# Nanobody design against a Planctomycetota receiver domain

The target is the Cyclic-phosphate processing Receiver domain-containing protein from Planctomycetota.

Target sequence: MTSTIVILDDELDRLEAMNAVLSEELSQYKIAMFKNAPDIIAWLQDSISSAALISLDHDLFPQSEAEPDPGTGRDVADFIATQSPVCHVIIHTTNSIAAPGMEMVLNDAGWTNSRVMPFNDLEWVTTWWIREVIDHLK

Starting nanobody, numbered sequentially along the chain: QVQLVESGGALVQPGGSLRLSCAASGFTLGFLLMRWYRQAPGKEREWVAGMSSGGRYISYEDSVKGRFTISRDDARNTVYLQMNSLKPEDTAVYYCNVIRGKQYWGQGTQVTVSS

Predicted structure:
Amino acid sequence: MTSTIVILDDELDRLEAMNAVLSEELSQYKIAMFKNAPDIIAWLQDSISSAALISLDHDLFPQSEAEPDPGTGRDVADFIATQSPVCHVIIHTTNSIAAPGMEMVLNDAGWTNSRVMPFNDLEWVTTWWIREVIDHLK
Amino acid sequence: QVQLVESGGALVQPGGSLRLSCAASGFTLGFLLMRWYRQAPGKEREWVAGMSSGGRYISYEDSVKGRFTISRDDARNTVYLQMNSLKPEDTAVYYCNVIRGKQYWGQGTQVTVSS
């Protein structure tokens, strides 16, 4: 089985922690990590059927001044909703204004989803986030 | 009273074209998620194409990419599926699916691709 865990986040420390815990706990899964909405959407257009779980931050920032607008996690949720549900979606953002909109568009489209709230250190990745991933893998 | 009515299904030869319509009444389509599904005889209903609220994102199932185009006409409150280069495996009942708090489905329109 070659199912993929798909992650949108632009914070390097978060991505490193997520990769480490997934490699240790869920080494049978491929990991696909993206730092902007256009890149994850392009991957999903071709590969969403192989997604075992999708985890989305909302707020994304350009990696340099020359980089185009990275979009947001809401853009990704809007794209995901155009397709039949295939897996669970975790919303892992601190943005309490944006998260309800992402939940609503996914709920309305029939995609199961849940929220994991990050906090200052990375302990939420190895505690709350990984458990939510494991509980909802297809 | 929310209703979706599909039309435009027909018998057509391989390589032909059809345009399906999904006319909505009882609500405005312009801010709603819209999808097309199809169900071939003896098969489960499968997703074909989708358009996000406002039309910003459009996606297609692999076997129809490049042949089918989803669009909408807000003035007529109607969603379209333009189907070109039709193949026998496209034979199915096509359903419009719209989300407004819950999912709404039309009754379907039959497309048959046969020599």

All structures here are computer models, and every effect on binding is predicted from them rather than measured.

## The CDR1 and CDR2 contact surface

Trial 1. What do G50E and Y57F do together in CDR2?

Prediction: The modelled interaction gets far weaker. Binder Gly50 originally grazes target Thr82, while binder Tyr57 lies against target Ile41, Asp75, Asp78 and Phe79 and hydrogen-bonds to Asp75. The variant has no reliable pose, and this trial alone cannot separate the two mutations.

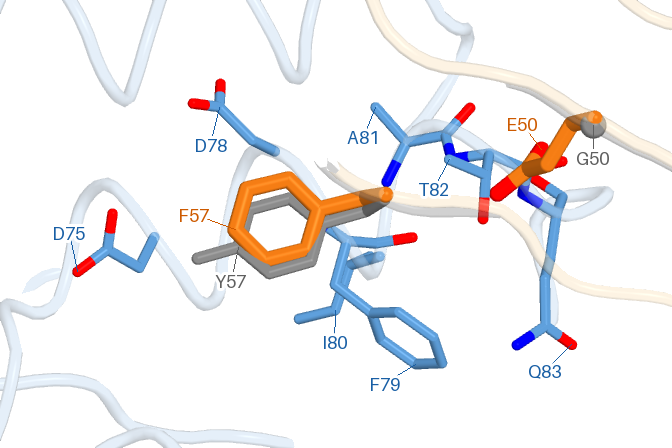
G50E and Y57F overlaid on the earlier pose near target Asp75, Phe79 and Thr82, with old side chains gray, new ones orange and target residues blue. Dashes in these pictures mark polar contacts in a single prediction; the text follows the consensus of the predictions, so the two can differ.

Trial 2. How does the pair L33S and R35T fare in CDR1?

Prediction: It is predicted to bind much worse, and its placement is uncertain. In the current lead, Leu33 rests on target Ala81, Thr82 and Ala109, and binder Arg35 hydrogen-bonds to the target backbone at Gln83 and Ala109. Two short polar side chains probably lack the nonpolar surface and reach for these contacts.

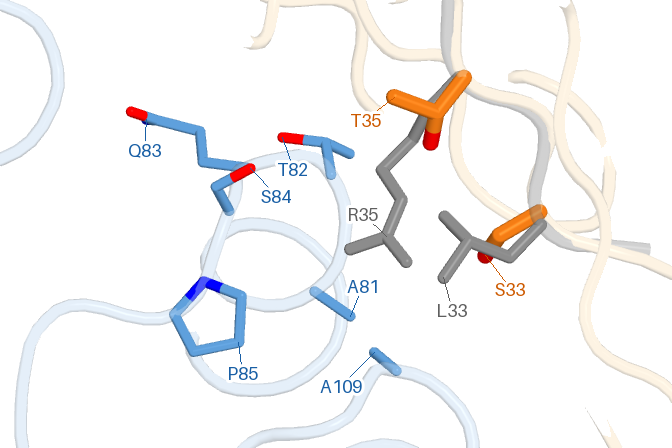
L33S and R35T on the earlier pose, near target Ala81, Gln83 and Ala109.

Trial 3. What follows from S52L in CDR2?

Prediction: The modelled interface deteriorates sharply. Binder Ser52 sits against target Asp78, whereas the leucine variant finds no dependable position. A larger, nonpolar side chain may fit poorly beside that carboxylate.

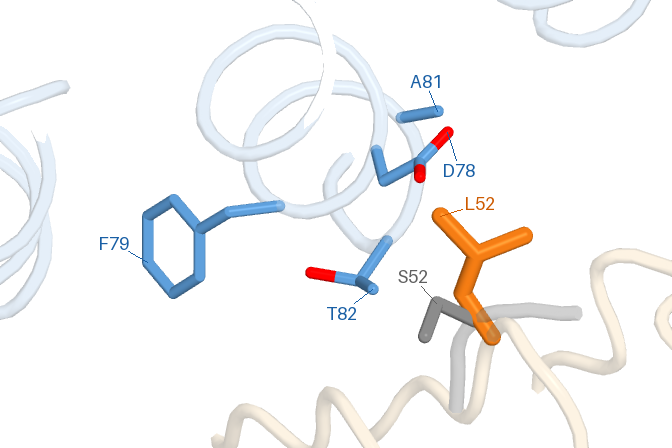
S52L on the earlier pose, beside target Asp78 and Thr82.

Trial 4. What happens with Y57N and S59F, both in CDR2?

Prediction: The modelled interaction becomes much weaker, with no clear pose. Asparagine removes the binder ring that covers target Ile41 and Phe79. Phenylalanine adds bulk at binder position 59 and lacks the hydroxyl that bonds to target Thr82. Either change could be responsible.

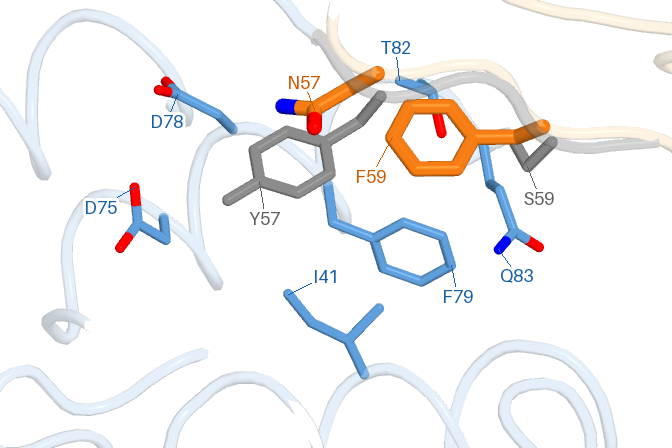
Y57N and S59F on the earlier pose, near target Ile41, Phe79 and Thr82.

Trial 5. What does G50T do by itself?

Prediction: The variant is predicted to bind far worse and cannot be placed reliably. Binder Gly50 makes only light contact with target Thr82, but that need not mean spare room. The site may require glycine's small size or backbone flexibility.

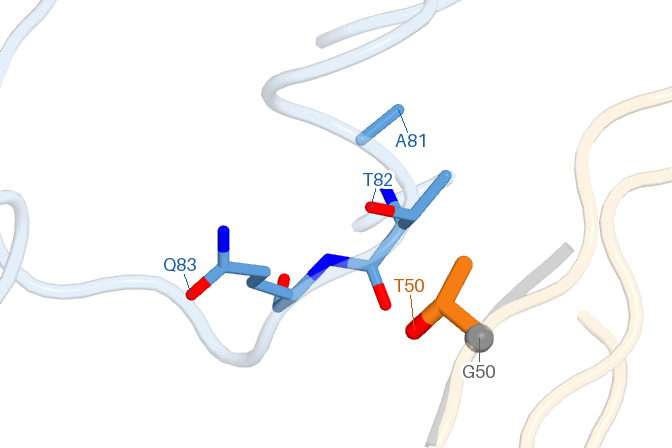
G50T on the earlier pose, facing target Ala81, Thr82 and Gln83.

Trial 6. What if L33V in CDR1 is combined with S52G in CDR2?

Prediction: The modelled interface deteriorates greatly, so the starting design remains the current lead. The mutations trim binder Leu33, which meets target Ala81, Thr82 and Ala109, and remove the serine side chain beside target Asp78. No trustworthy pose emerges to show which loss matters.

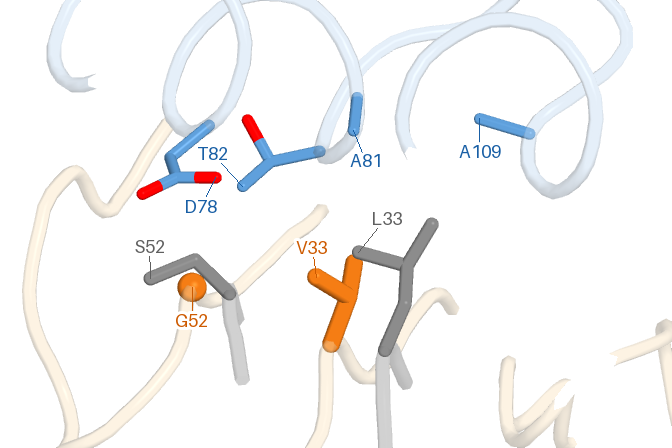
L33V and S52G with target Asp78, Ala81, Thr82 and Ala109.

Trial 7. How does Y57F fare alone?

Prediction: It is predicted to bind better and becomes the current lead. Binder Phe57 loses the hydrogen bond to target Asp75 but still lies against Ile41, Asp75, Asp78 and Phe79. The ring appears to be what counts, and the hydroxyl's bond may not repay the cost of shedding water. This also points to G50E as the likely problem in trial 1.

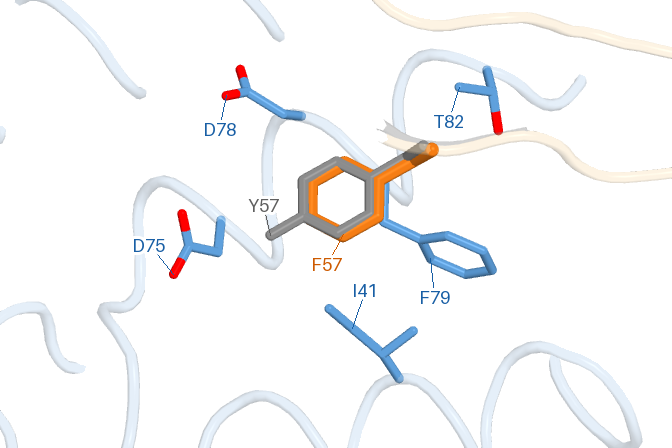
Y57F among target Ile41, Asp75, Asp78 and Phe79.

Trial 8. What is the effect of L33F in CDR1?

Prediction: The modelled interaction gets much weaker. In the current lead, Leu33 touches target Ala81 and Thr82. Phenylalanine keeps Ala81 but trades Thr82 for target Asp78 and Val105. The rigid ring may be too bulky to let the surrounding interface sit well.

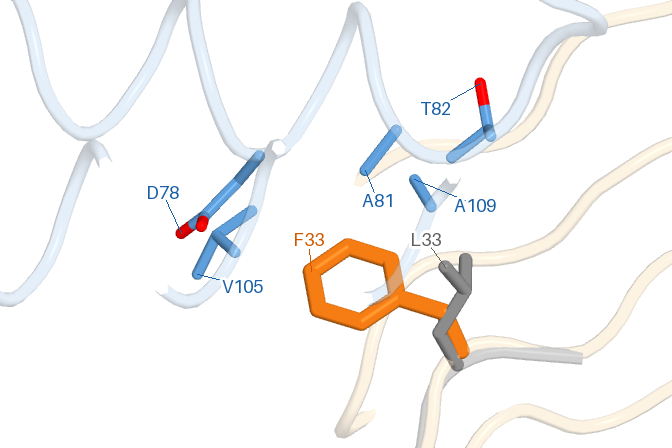
L33F with target Asp78, Ala81, Thr82 and Val105.

## The interface arginines

Trial 9. What does R56G do in CDR2?

Prediction: The design is predicted to bind far worse, with no settled pose. Binder Arg56 forms a salt bridge with target Asp75. Glycine removes the positive charge facing this acidic patch and may also loosen the loop.

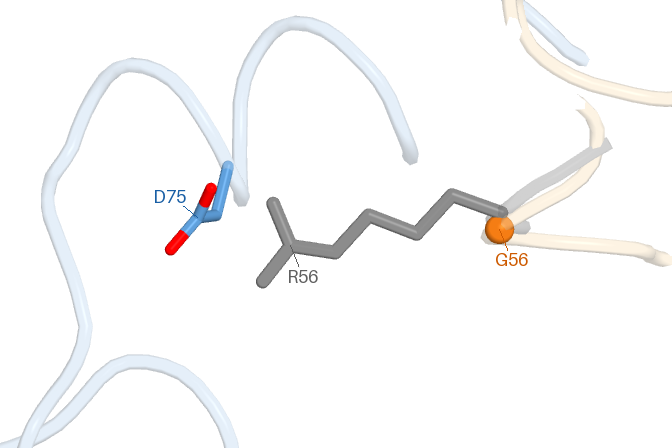
R56G on the earlier pose, opposite target Asp75.

Trial 10. And what about R35F in CDR1?

Prediction: The modelled interface deteriorates severely, leaving the binder's position uncertain. Binder Arg35 leans on target Thr82 and donates hydrogen bonds to the backbone of Gln83 and Ala109. A phenyl ring cannot supply those bonds, which plausibly explains the loss.

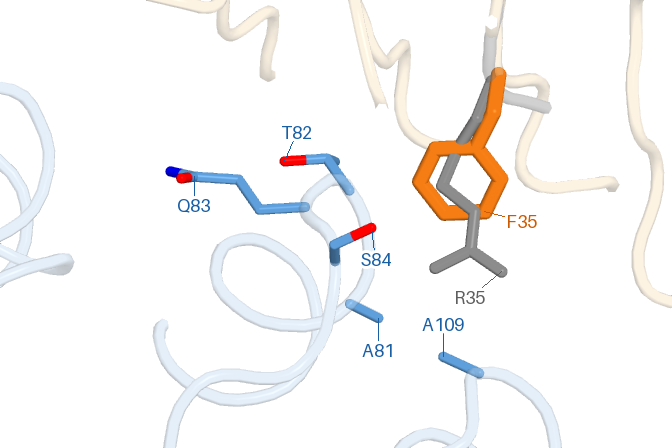
R35F on the earlier pose, near target Thr82, Gln83 and Ala109.

## In and around the CDR1 and CDR2 contacts

Trial 11. What comes of F31D in CDR1?

Prediction: The modelled interaction gets stronger, and F31D joins Y57F in the current lead. Neither phenylalanine nor aspartate here makes a lasting target contact. Elsewhere, binder framework residue Tyr37 gains packing against target Ser84. The effect may be indirect, as the contacts at position 31 do not explain it.

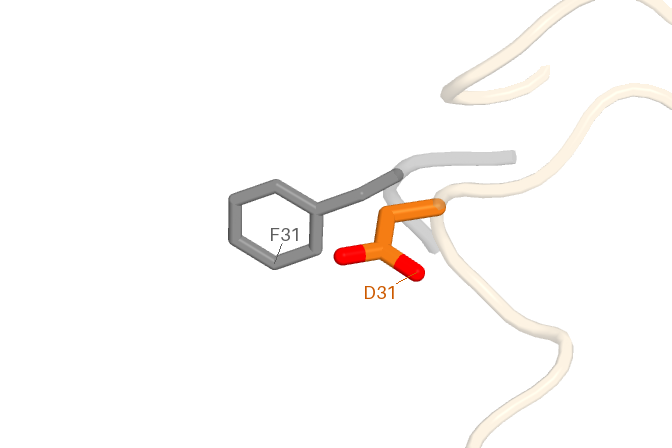
F31D, with no target residue near enough to draw.

Trial 12. How does S52E fare in CDR2?

Prediction: It is predicted to bind much worse and yields no reliable pose. Binder Ser52 now only brushes target Asp78 and Thr82. Glutamate could be repelled by Asp78, although the loss with uncharged leucine suggests that size matters too.

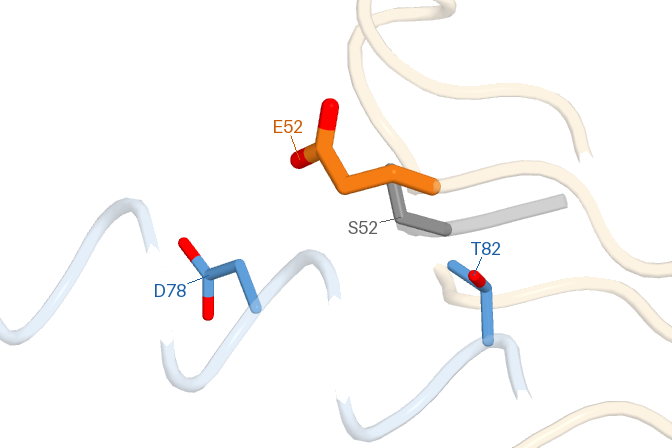
S52E beside target Asp78 and Thr82.

Trial 13. What do L32A and L33V do together in CDR1?

Prediction: The modelled interface improves, and both mutations enter the current lead. Binder position 32 has no consistent target contact before or after. Binder Val33 keeps leucine's contact with target Ala81 but gives up Thr82, while Gln103 in CDR3 gains a hydrogen bond to the backbone of target Ala109.

Smaller side chains may let the loops settle differently, but neither mutation can be credited alone. L33V also appears in trial 6, which casts suspicion on S52G there, though the backgrounds differ.

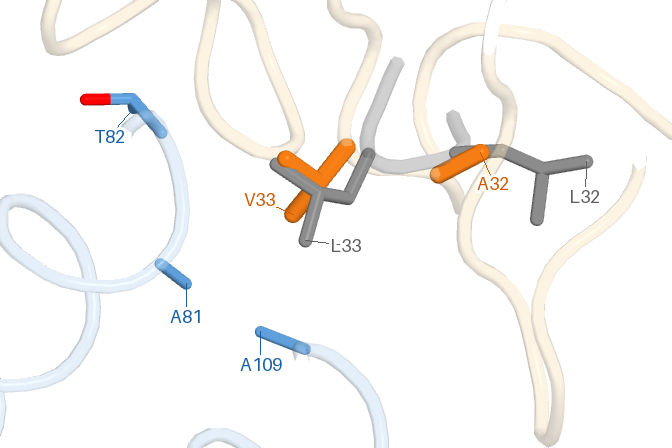
L32A and L33V with target Ala81, Thr82 and Ala109.

Trial 14. What happens with F57D in CDR2?

Prediction: The modelled interaction becomes far weaker, without a dependable pose. Binder Phe57 spans target Ile41, Asp75, Asp78 and Phe79. Aspartate removes the ring and would bring negative charge near two target carboxylates, both probably costly.

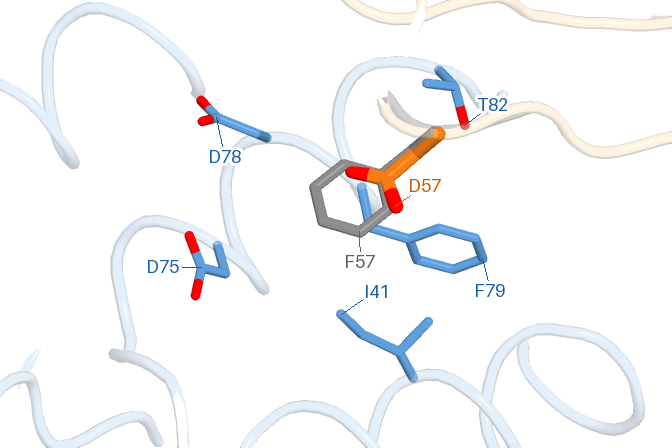
F57D on the earlier pose, among target Ile41, Asp75, Asp78 and Phe79.

Trial 15. What does a positive charge, S52R, do in CDR2?

Prediction: The variant is predicted to bind far worse. Serine's light contact with target Asp78 and Thr82 gives way to an uncertain pose. Arginine might seem a natural partner for Asp78, but nonpolar, acidic and basic replacements all lose, suggesting that space matters more than charge.

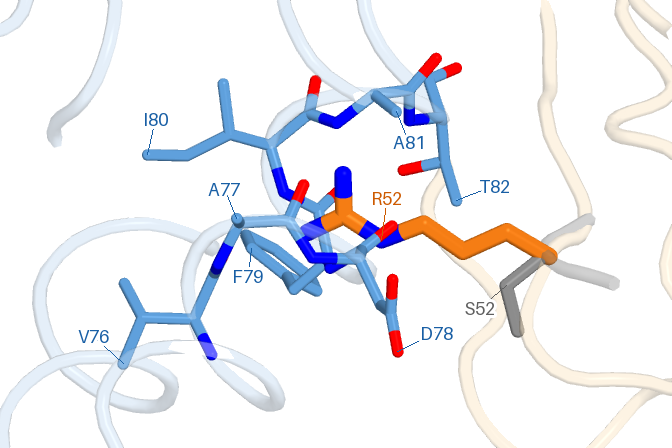
S52R on the earlier pose, near target Asp78, Ala81 and Thr82.

Trial 16. What is the effect of M34A in CDR1?

Prediction: The modelled interaction is essentially unchanged, and the current lead keeps Met34. Neither side chain contacts the target consistently. This position usually points into the nanobody core, which may explain why it matters less to the interface than its neighbours.

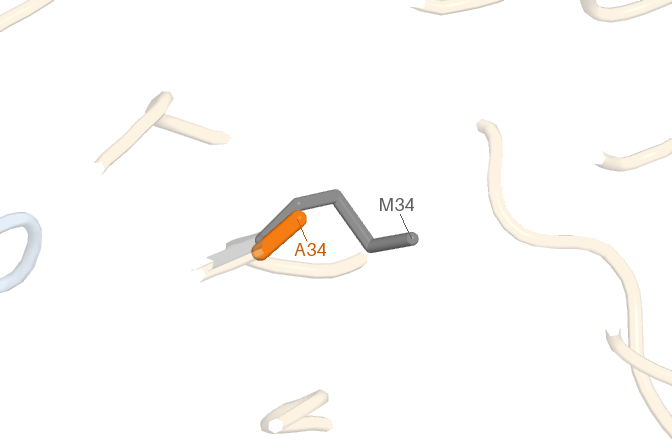
M34A, with no target residue close enough to show.

Trial 17. What follows from S59R in CDR2?

Prediction: The modelled interface deteriorates sharply, and the variant has no clear placement. Binder Ser59 nestles against target Phe79 and Gln83 and hydrogen-bonds to Thr82. Arginine is probably too long to reproduce that close fit.

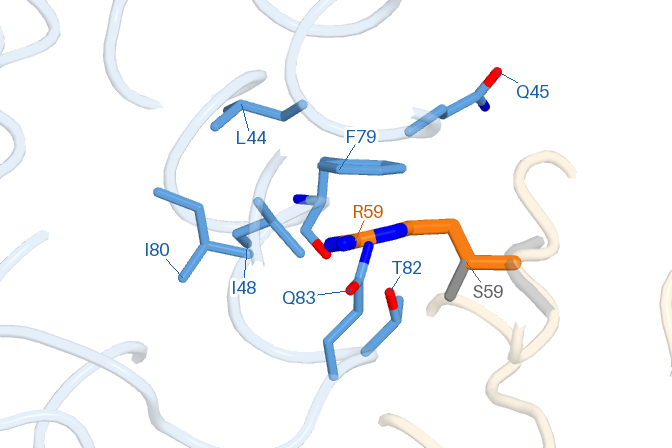
S59R on the earlier pose, near target Phe79, Thr82 and Gln83.

## The whole interface

The best design overall carries F31D, L32A, L33V and Y57F. It is predicted to bind far better than the starting nanobody, and its interface is modelled with confidence.

Final sequence: QVQLVESGGALVQPGGSLRLSCAASGFTLGDAVMRWYRQAPGKEREWVAGMSSGGRFISYEDSVKGRFTISRDDARNTVYLQMNSLKPEDTAVYYCNVIRGKQYWGQGTQVTVSS

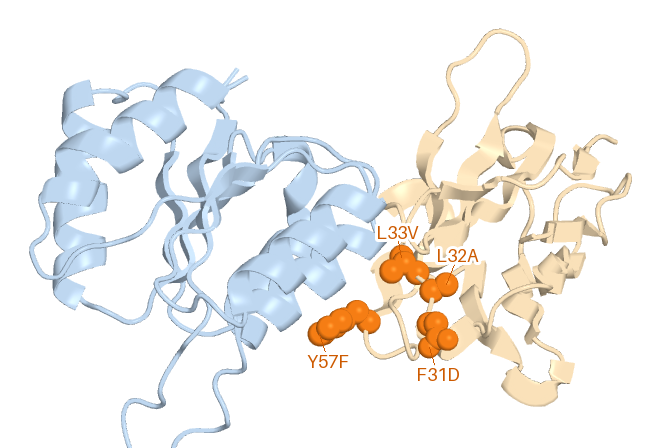
The final complex, with the target pale blue, the binder pale orange and the side chains changed by F31D, L32A, L33V and Y57F as orange spheres.

Against the target helix bearing Asp75, Asp78 and Phe79, the predictions favor an aromatic ring at binder position 57, phenylalanine over tyrosine, with Arg56 alongside to pair with target Asp75. Around target Thr82, they favor keeping the binder's small Gly50, Ser52 and Ser59.

In CDR1, they favor a modest aliphatic side chain at position 33 against target Ala81, and binder Arg35 to bond with the target backbone at Ala81, Gln83 and Ala109. Binder Asp31 is also favored, as is Ala32 when paired with Val33, although positions 31 and 32 make no steady target contact.

The framework and CDR3 supply further modelled contacts that no trial tests. Binder Tyr37 hydrogen-bonds to target Ser84, binder Trp47 lies along target Thr82 to Ser84, and binder Lys65 pairs with target Asp46. In CDR3, Ile99, Gly101 and Gln103 engage target Asp108 and Ala109.

The predictions argue against larger side chains at binder positions 50, 52 and 59, a bulky ring at 33, an acid at 57, and the loss of either Arg35 or Arg56.